Edits to a minibinder against a Bacteroidota NAD metabolism ATPase/kinase-like protein

The binder covers a surface formed by several helices and their neighbouring loops, where exposed hydrophobic side chains lie among lysines, arginines and glutamates. This surface belongs to an NAD metabolism ATPase/kinase-like protein from Bacteroidota, and the sequence shown may be one domain of it. All structures and binding effects here are model predictions, so experiments might show something different.

Target sequence: MLRIALTGPESTGKTTLAEQLAQHYNTAWVPERARTYLAELGKPYQEKDLLQIARQQMAQEDELARQAKGLLFCDTDLLVMKIWSQVKYGRVNEWILEELEKKRYDHYLLLYPDLPWTPDPQREHPHLREQMFRLYQGELKKLKRPYTIIQGEGEDRLQAAIRAIDRIVAS

Starting binder: DEDEYDDEDDDELEEKENEKILKKFRKIYNKTFDKIDKKIEKKMKEAGDDPEKRKKARKLIMQYPSPPSFILKQLDQ

The predicted pose of the binder on its target:
């Protein structure tokens, strides 16, 4: 059984792609717990909530792995929790760091932020989406994790992901 | 066998560049989100027991769950 993580910046279509891949391969996918956790909380979160989200994400992934049929597509791994913690709090809970060191996934699909962006020389922070992507890619490189960058939109994005997964399964 | 002893120096340089990116995002957050967090807290206090106003405040919280997502969303607006 192979676990595939979908990771990368927000608004890159990770959830849609994870669900589409699960449908294509007739298997399970793991929804992002952060979204439902924060909706249930109903108030501003605290740093301890990020640890709870991370723990619940890993537990939900393990639960859904029992329903998977050879492949499990995970929206997302814990890199988002690390970067989130670094940006907001300047630190990362040790449990999250320890979990990231484990070889939990057989491959990562790193989603590129494909955006139509109109240049505006008055904007203070150009290319922030690409810079956020570099943070995710840098973490995967540091951890020496196998990954494929997924670009494009709609059907082209799905087909690129399918080709990457088919290659891994054929190995 | 690893004939390619590539890139520990390149990895260190890239890591330093990524630390600069991270510091940039923290700086943007400190300038921007402190005002947003205070605005959210104020709207929650003003809502009191009014369920419609409380829903609007919660919706604002849910639009910006992470500092990186807030920063990236400003580019899409």
């Amino acid at each position: 059984m192979l676990r595939i993580a979908l990771t990368g910046p927000e608004s890159t279509g990770k959830t849609t792609l994870a669900e589409q891949l699960a449908q294509h391969y007739n298997t399970a996918w793991v929804p992002e717990r952060a979204r439902t956790y924060l909706a249930e909380l109903g108030k501003p979160y605290q740093e301890k909530d990020l640890l709870q989200i991370a723990r619940q994400q890993m537990a939900q992934e393990d639960e859904l792995a029992r329903q998977a049929k050879g492949l499990l597509f995970c929206d997302t791994d814990l890199l988002v929790m690390k970067i989130w913690s670094q940006v907001k709090y300047g630190r990362v809970n040790e449990w999250i760091l320890e979990e990231l060191e484990k070889k939990r996934y057989d491959h990562y699909l790193l989603l590129y932020p494909d955006l139509p962006w109109t240049p505006d020389p008055q904007r203070e922070h150009p290319h922030l989406r690409e810079q956020m992507f570099r943070l995710y890619q840098g973490e995967l490189k540091k951890l020496k994790r196998p990954y494929t960058i997924i670009q494009g939109e709609g059907e082209d994005r799905l087909q690129a992901a399918i080709r990457a997964i088919d290659r891994i399964v054929a190995s | 066998d690893e004939d390619e002893y590539d890139d520990e120096d390149d990895d260190e340089l890239e890591e330093k560049e990524n630390e600069k990116i991270l510091k940039k995002f923290r700086k943007i957050y400190n300038k921007t989100f402190d005002k947003i967090d205070k605005k959210i807290e104020k709207k929650m206090k003003e809502a009191g027991d009014d369920p419609e106003k409380r829903k609007k405040a919660r919706k604002l919280i849910m639009q910006y769950p992470s500092p990186p997502s807030f920063i990236l969303k400003q580019l899409d607006q």

The binder has 77 residues and three helices. Each variant is built on and compared with the reference, the best design up to that point, which is initially the starting binder. Edited positions always belong to the binder.

Variant 1, F25→Y/L72→I/Q74→W, scores below the reference. In the reference, F25 of helix 1 sits among target V87, L128, Q131, M132 and L135. In helix 3, L72 lies against target L128, R129 and M132, while Q74 only grazes target R123. The variant has no reliable placement, so its contacts are unknown. A tyrosine hydroxyl may be costly in such nonpolar surroundings, but the other edits could also be responsible.

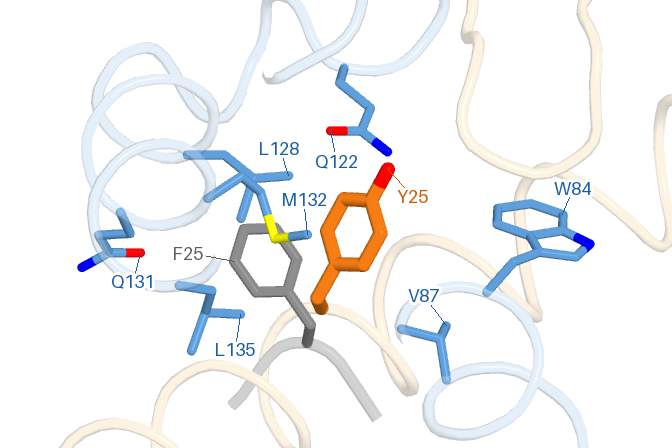
F25→Y near target V87, L128, M132 and L135, with the old side chain gray, the new one orange and target residues blue. In every panel, a dashed line is a polar contact in that particular model; the description keeps to bonds found in a majority of the models.

Variant 2, N18→W/L22→H/K31→N, comes out far behind in the prediction. Along helix 1, N18 originally touches target L135, L22 meets target Q86 and L135, and K31 forms a salt bridge with target E124. The model cannot settle on a bound arrangement for the variant. A bulky indole and a polar histidine may together disturb the covering of L135.

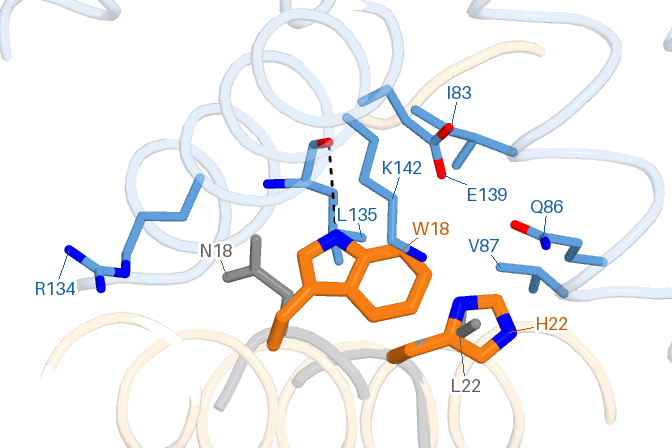
N18→W and L22→H beside target Q86, R134 and L135.

With variant 3, R26→F/I71→L, the modelled interaction gets much weaker. R26 in helix 1 had donated a hydrogen bond to the backbone of target V87 and rested on target G90, and I71 in helix 3 had touched target L128. Phenylalanine cannot donate that bond, but without a dependable model of the complex, the loss cannot be assigned to either edit.

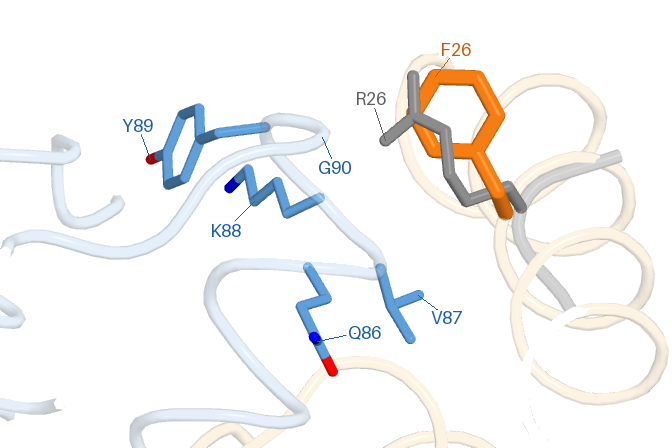
R26→F beside the target stretch from Q86 to G90.

Variant 4, E14→D/P65→Q, scores about level with the reference, which is retained. The shorter aspartate in helix 1 gives up the salt bridge to target K141. In helix 2, the backbone hydrogen bond from P65 to target Y45 gives way to a bond from Q65 to the backbone of target K43, with packing against target P44 and Y45. The binder shifts and loses contacts with target E10, E124 and L128, so gains and losses may cancel.

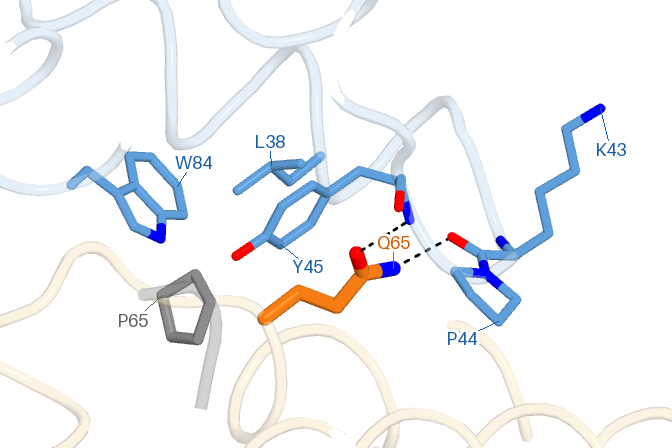
P65→Q next to target K43, P44 and Y45.

Variant 5, N18→L/I21→F/L75→M, is far inferior by the score. In the reference, N18 contacts target L135, its helix 1 neighbour I21 fits against target Q131, R134 and L135, and L75 in helix 3 reaches target L128. The variant's position on the target is uncertain. All the new side chains are hydrophobic, so shape may be the difficulty, perhaps a rigid ring crowding the space at 21.

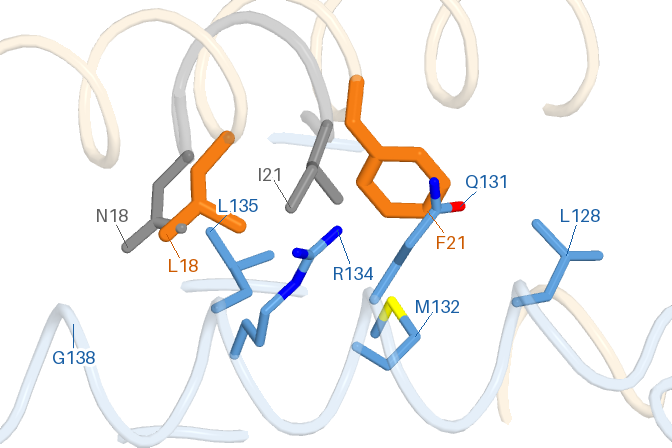
I21→F and N18→L near target Q131, R134 and L135.

Variant 6, K24→Q/D76→T, falls behind in the prediction. K24 in helix 1 had hydrogen-bonded to target Q131, which the glutamine scarcely reaches. At the end of helix 3, threonine lies against target R123 and E124 in place of the aspartate's salt bridge to target R129. The binder moves, gaining contacts with the target's G42–P44 loop, which apparently do not offset the lost polar links.

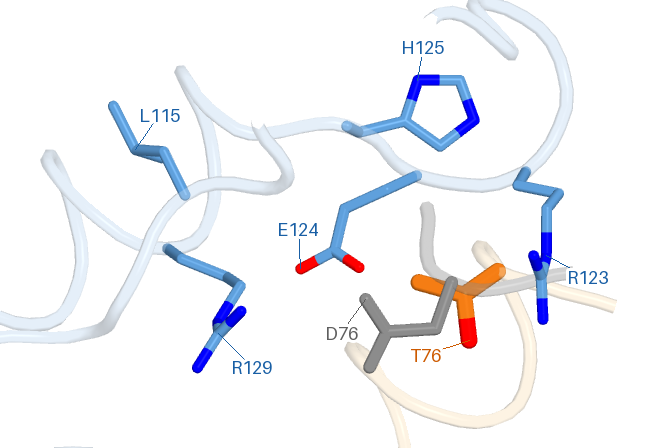
D76→T with target R123, E124 and R129.

Variant 7, L22→E/R26→K/I28→Y, scores far below the reference and cannot be placed with any certainty. These helix 1 positions originally meet target Q86 and L135 (L22), V87 and G90 (R26), and H125 and L128 (I28). A carboxylate is plausibly a poor partner for L135, and lysine offers fewer hydrogen-bonding options than arginine, though neither effect is isolated.

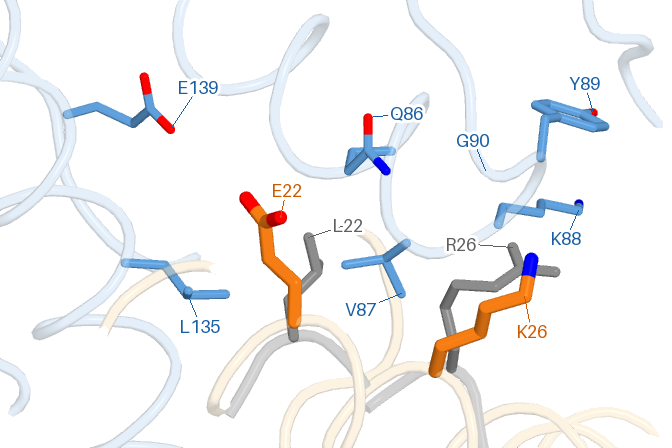
R26→K and L22→E near target Q86, V87, G90 and L135.

For variant 8, F25→V/R26→L/P67→L, the modelled interaction is much weaker. P67, at the start of helix 3, normally nestles against target W84, V87 and K88, so all the edited residues border target V87. No trustworthy complex emerges. Valine probably leaves much of the phenylalanine's site empty, and leucine at 26 cannot bond to the target backbone.

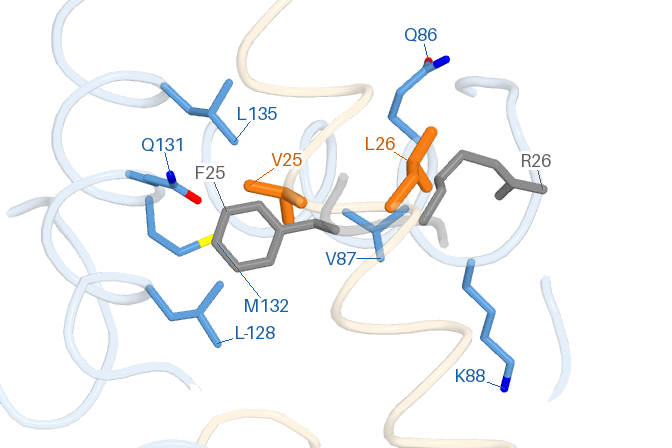
F25→V and R26→L with target V87, K88, M132 and L135.

Variant 9, F25→R/R58→N/L75→A, also lands far behind in the prediction, with no well-defined binding geometry. It removes the ring from the hydrophobic patch, replaces the helix 2 arginine that bonds to the backbone of target G42, and trims the leucine touching target L128. Burying a charge among target V87, M132 and L135 is a likely contributor.

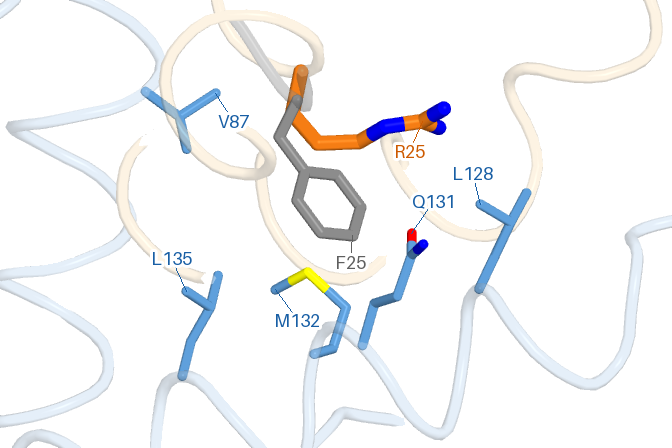
F25→R among target V87, L128, M132 and L135.

Variant 10, R58→K/Y64→F/S66→N, leaves the score essentially unchanged and is not carried forward. K58 loses the bond to target G42 and only brushes target A39. F64 in helix 2 finds target L38 and Y45, where the tyrosine had no consistent partner. In the loop before helix 3, S66 had touched target W84, whereas N66 just skims target E32 and V80. The binder shifts and its F33 reaches target W84 and V87, so new aromatic packing may balance the losses.

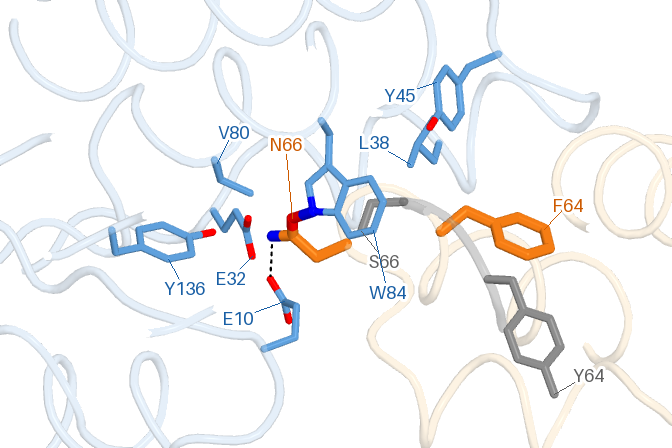
Y64→F and S66→N near target E32, L38, Y45, V80 and W84.

Variant 11, P65→A/P68→L/D76→E, comes out ahead in the prediction and becomes the reference. A65 keeps the backbone hydrogen bond to target Y45, which needs no particular side chain. In helix 3, P68 had touched target W84 and M132, while L68 extends to target I83 and V87 and keeps M132. E76 makes only slight contact with target R129 in this model, and the salt bridge from binder K31 to target E124 disappears. Fuller hydrophobic filling by L68 is the likeliest explanation, although it is not tested alone.

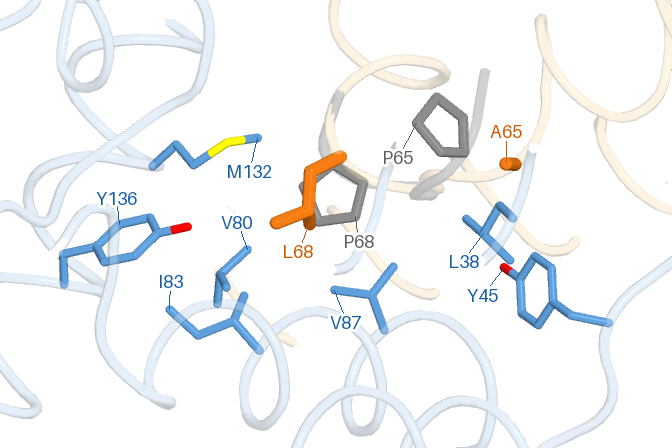
P68→L and P65→A with target Y45, I83, V87 and M132.

Variant 12, I21→L/S66→N, scores above the new reference, and both edits are kept. L21 meets the same target residues as the isoleucine, Q131, R134 and L135. N66 preserves the contact with target W84 and adds a hydrogen bond to target E10, while elsewhere binder D11 pairs with target K144. The amide may help, but it made no such bond in variant 10, so its value seems to depend on context. Leucine's greater helix propensity could also contribute.

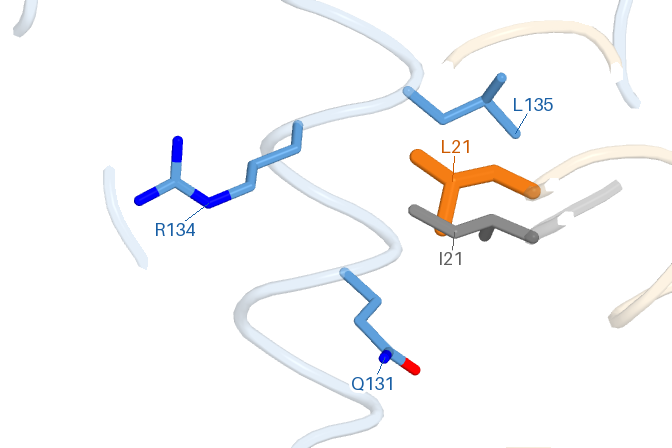
I21→L against target Q131, R134 and L135.

Variant 13, R26→I/I61→R/E76→L, roughly ties with the reference by the score and is set aside. I26 still touches target V87 but loses the arginine's bonds to the backbone of target V87 and K88. R61 in helix 2 lies along target K43 and P44, as the isoleucine did. L76 drops the salt bridge to target R129 that E76 makes in the current reference. A new hydrogen bond from binder Y29 to target K88 may compensate, and neither R26 nor the acid at 76 appears indispensable.

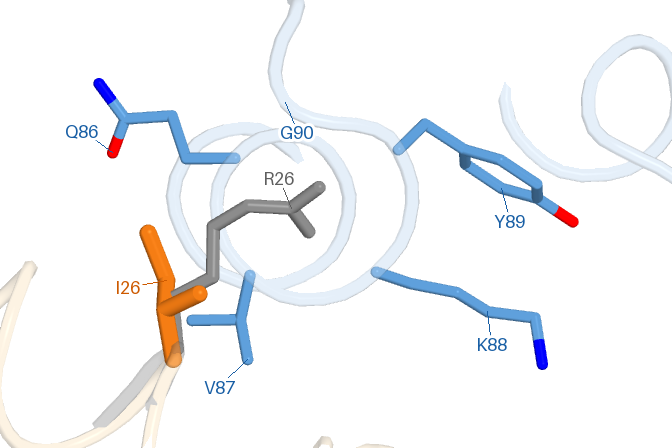
R26→I beside target V87, K88 and G90.

Variant 14, E15→P/P67→G, is far inferior to the reference by the score. E15 had only a marginal contact with target K142, and P67 had rested on target W84 and V87. Neither replacement holds a lasting contact, and the binder shifts, losing the salt bridge to target K144. Proline may distort helix 1, while glycine removes a nonpolar ring and probably loosens the start of helix 3.

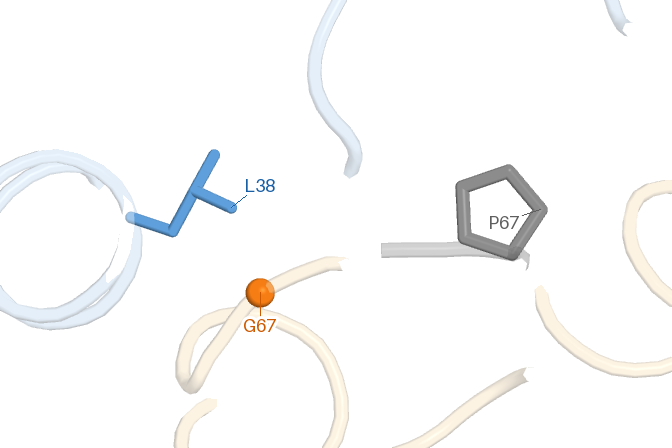
P67→G with target L38, the old binder overlaid on the new pose.

In variant 15, D37→W/N66→I, the modelled interaction weakens sharply. In the reference, D37 of helix 1 forms a salt bridge with target K88, and N66 bonds to target E10 beside target W84. The variant yields no credible placement. Neither hydrophobic replacement can reproduce these polar links, and either could also be too bulky for its site.

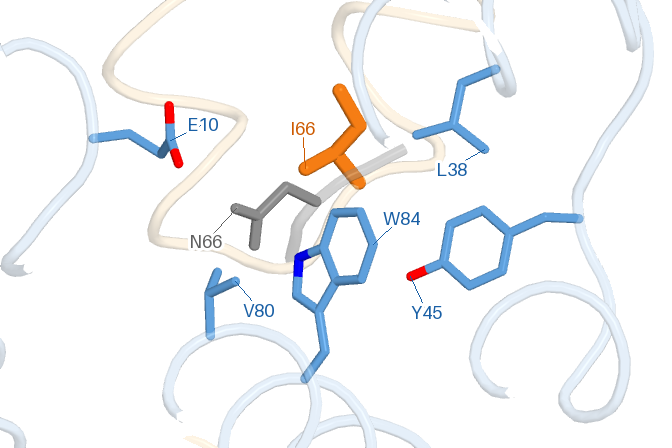
N66→I near target E10, V80 and W84.

Variant 16, Y29→H/M44→R/L72→E, is superior by the score and replaces the reference. In helix 1, H29 keeps the tyrosine's contacts with target V87 and K88, and R44 lies against target P44, whereas methionine had only grazed target G42. E72 retains the leucine's contacts with target R129 and M132, leaves target L128, and reaches target P9 and E10, hydrogen-bonding to the E10 backbone. Binder L68 also gains target W84. Glutamate plausibly suits this border, its methylenes lying on nonpolar surface while its carboxylate meets the loop, but the edits share the credit.

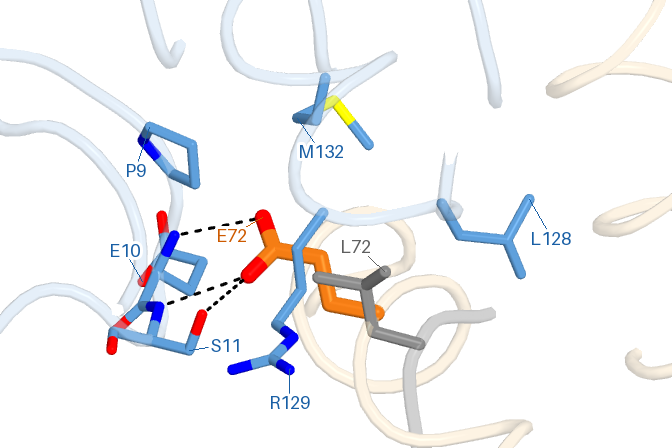
L72→E with target P9, E10, R129 and M132.

Variant 16 is the best design overall and scores far above the starting binder, with a confidently predicted interface. It carries I21→L/Y29→H/M44→R/P65→A/S66→N/P68→L/L72→E/D76→E.

Final binder: DEDEYDDEDDDELEEKENEKLLKKFRKIHNKTFDKIDKKIEKKRKEAGDDPEKRKKARKLIMQYANPLSFIEKQLEQ

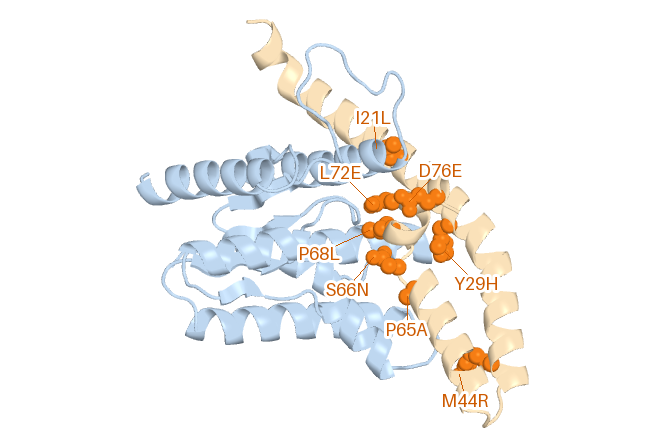
The whole final complex, with the target pale blue, the binder pale orange and side chains that differ from the start as orange spheres.

The predictions favor a closely fitted hydrophobic centre over target I83, W84, V87, M132 and L135, though every inference here rests on combined edits. On the binder, this means phenylalanine at 25, leucines at 21, 22 and 68, and proline at 67. Helix 2 covers the target's L38–Y45 stretch with I61, M62 and a backbone hydrogen bond from A65.

Around that centre, the predictions favor polar side chains: glutamate at 72 for the backbone of target E10, lysine at 24 for target Q131, and asparagine at 66 beside target W84, although its bond to E10 is absent from the final model. Arginine at 26 suits the backbone of target V87 and K88, but it, like positions 61 and 76, allows some variation. The changes to avoid are those seen only in variants with weaker predicted binding: replacing F25 or P67, polar residues at 22, large rings at 18 or 21, proline at 15, and hydrophobic replacements at 37 and 66 together.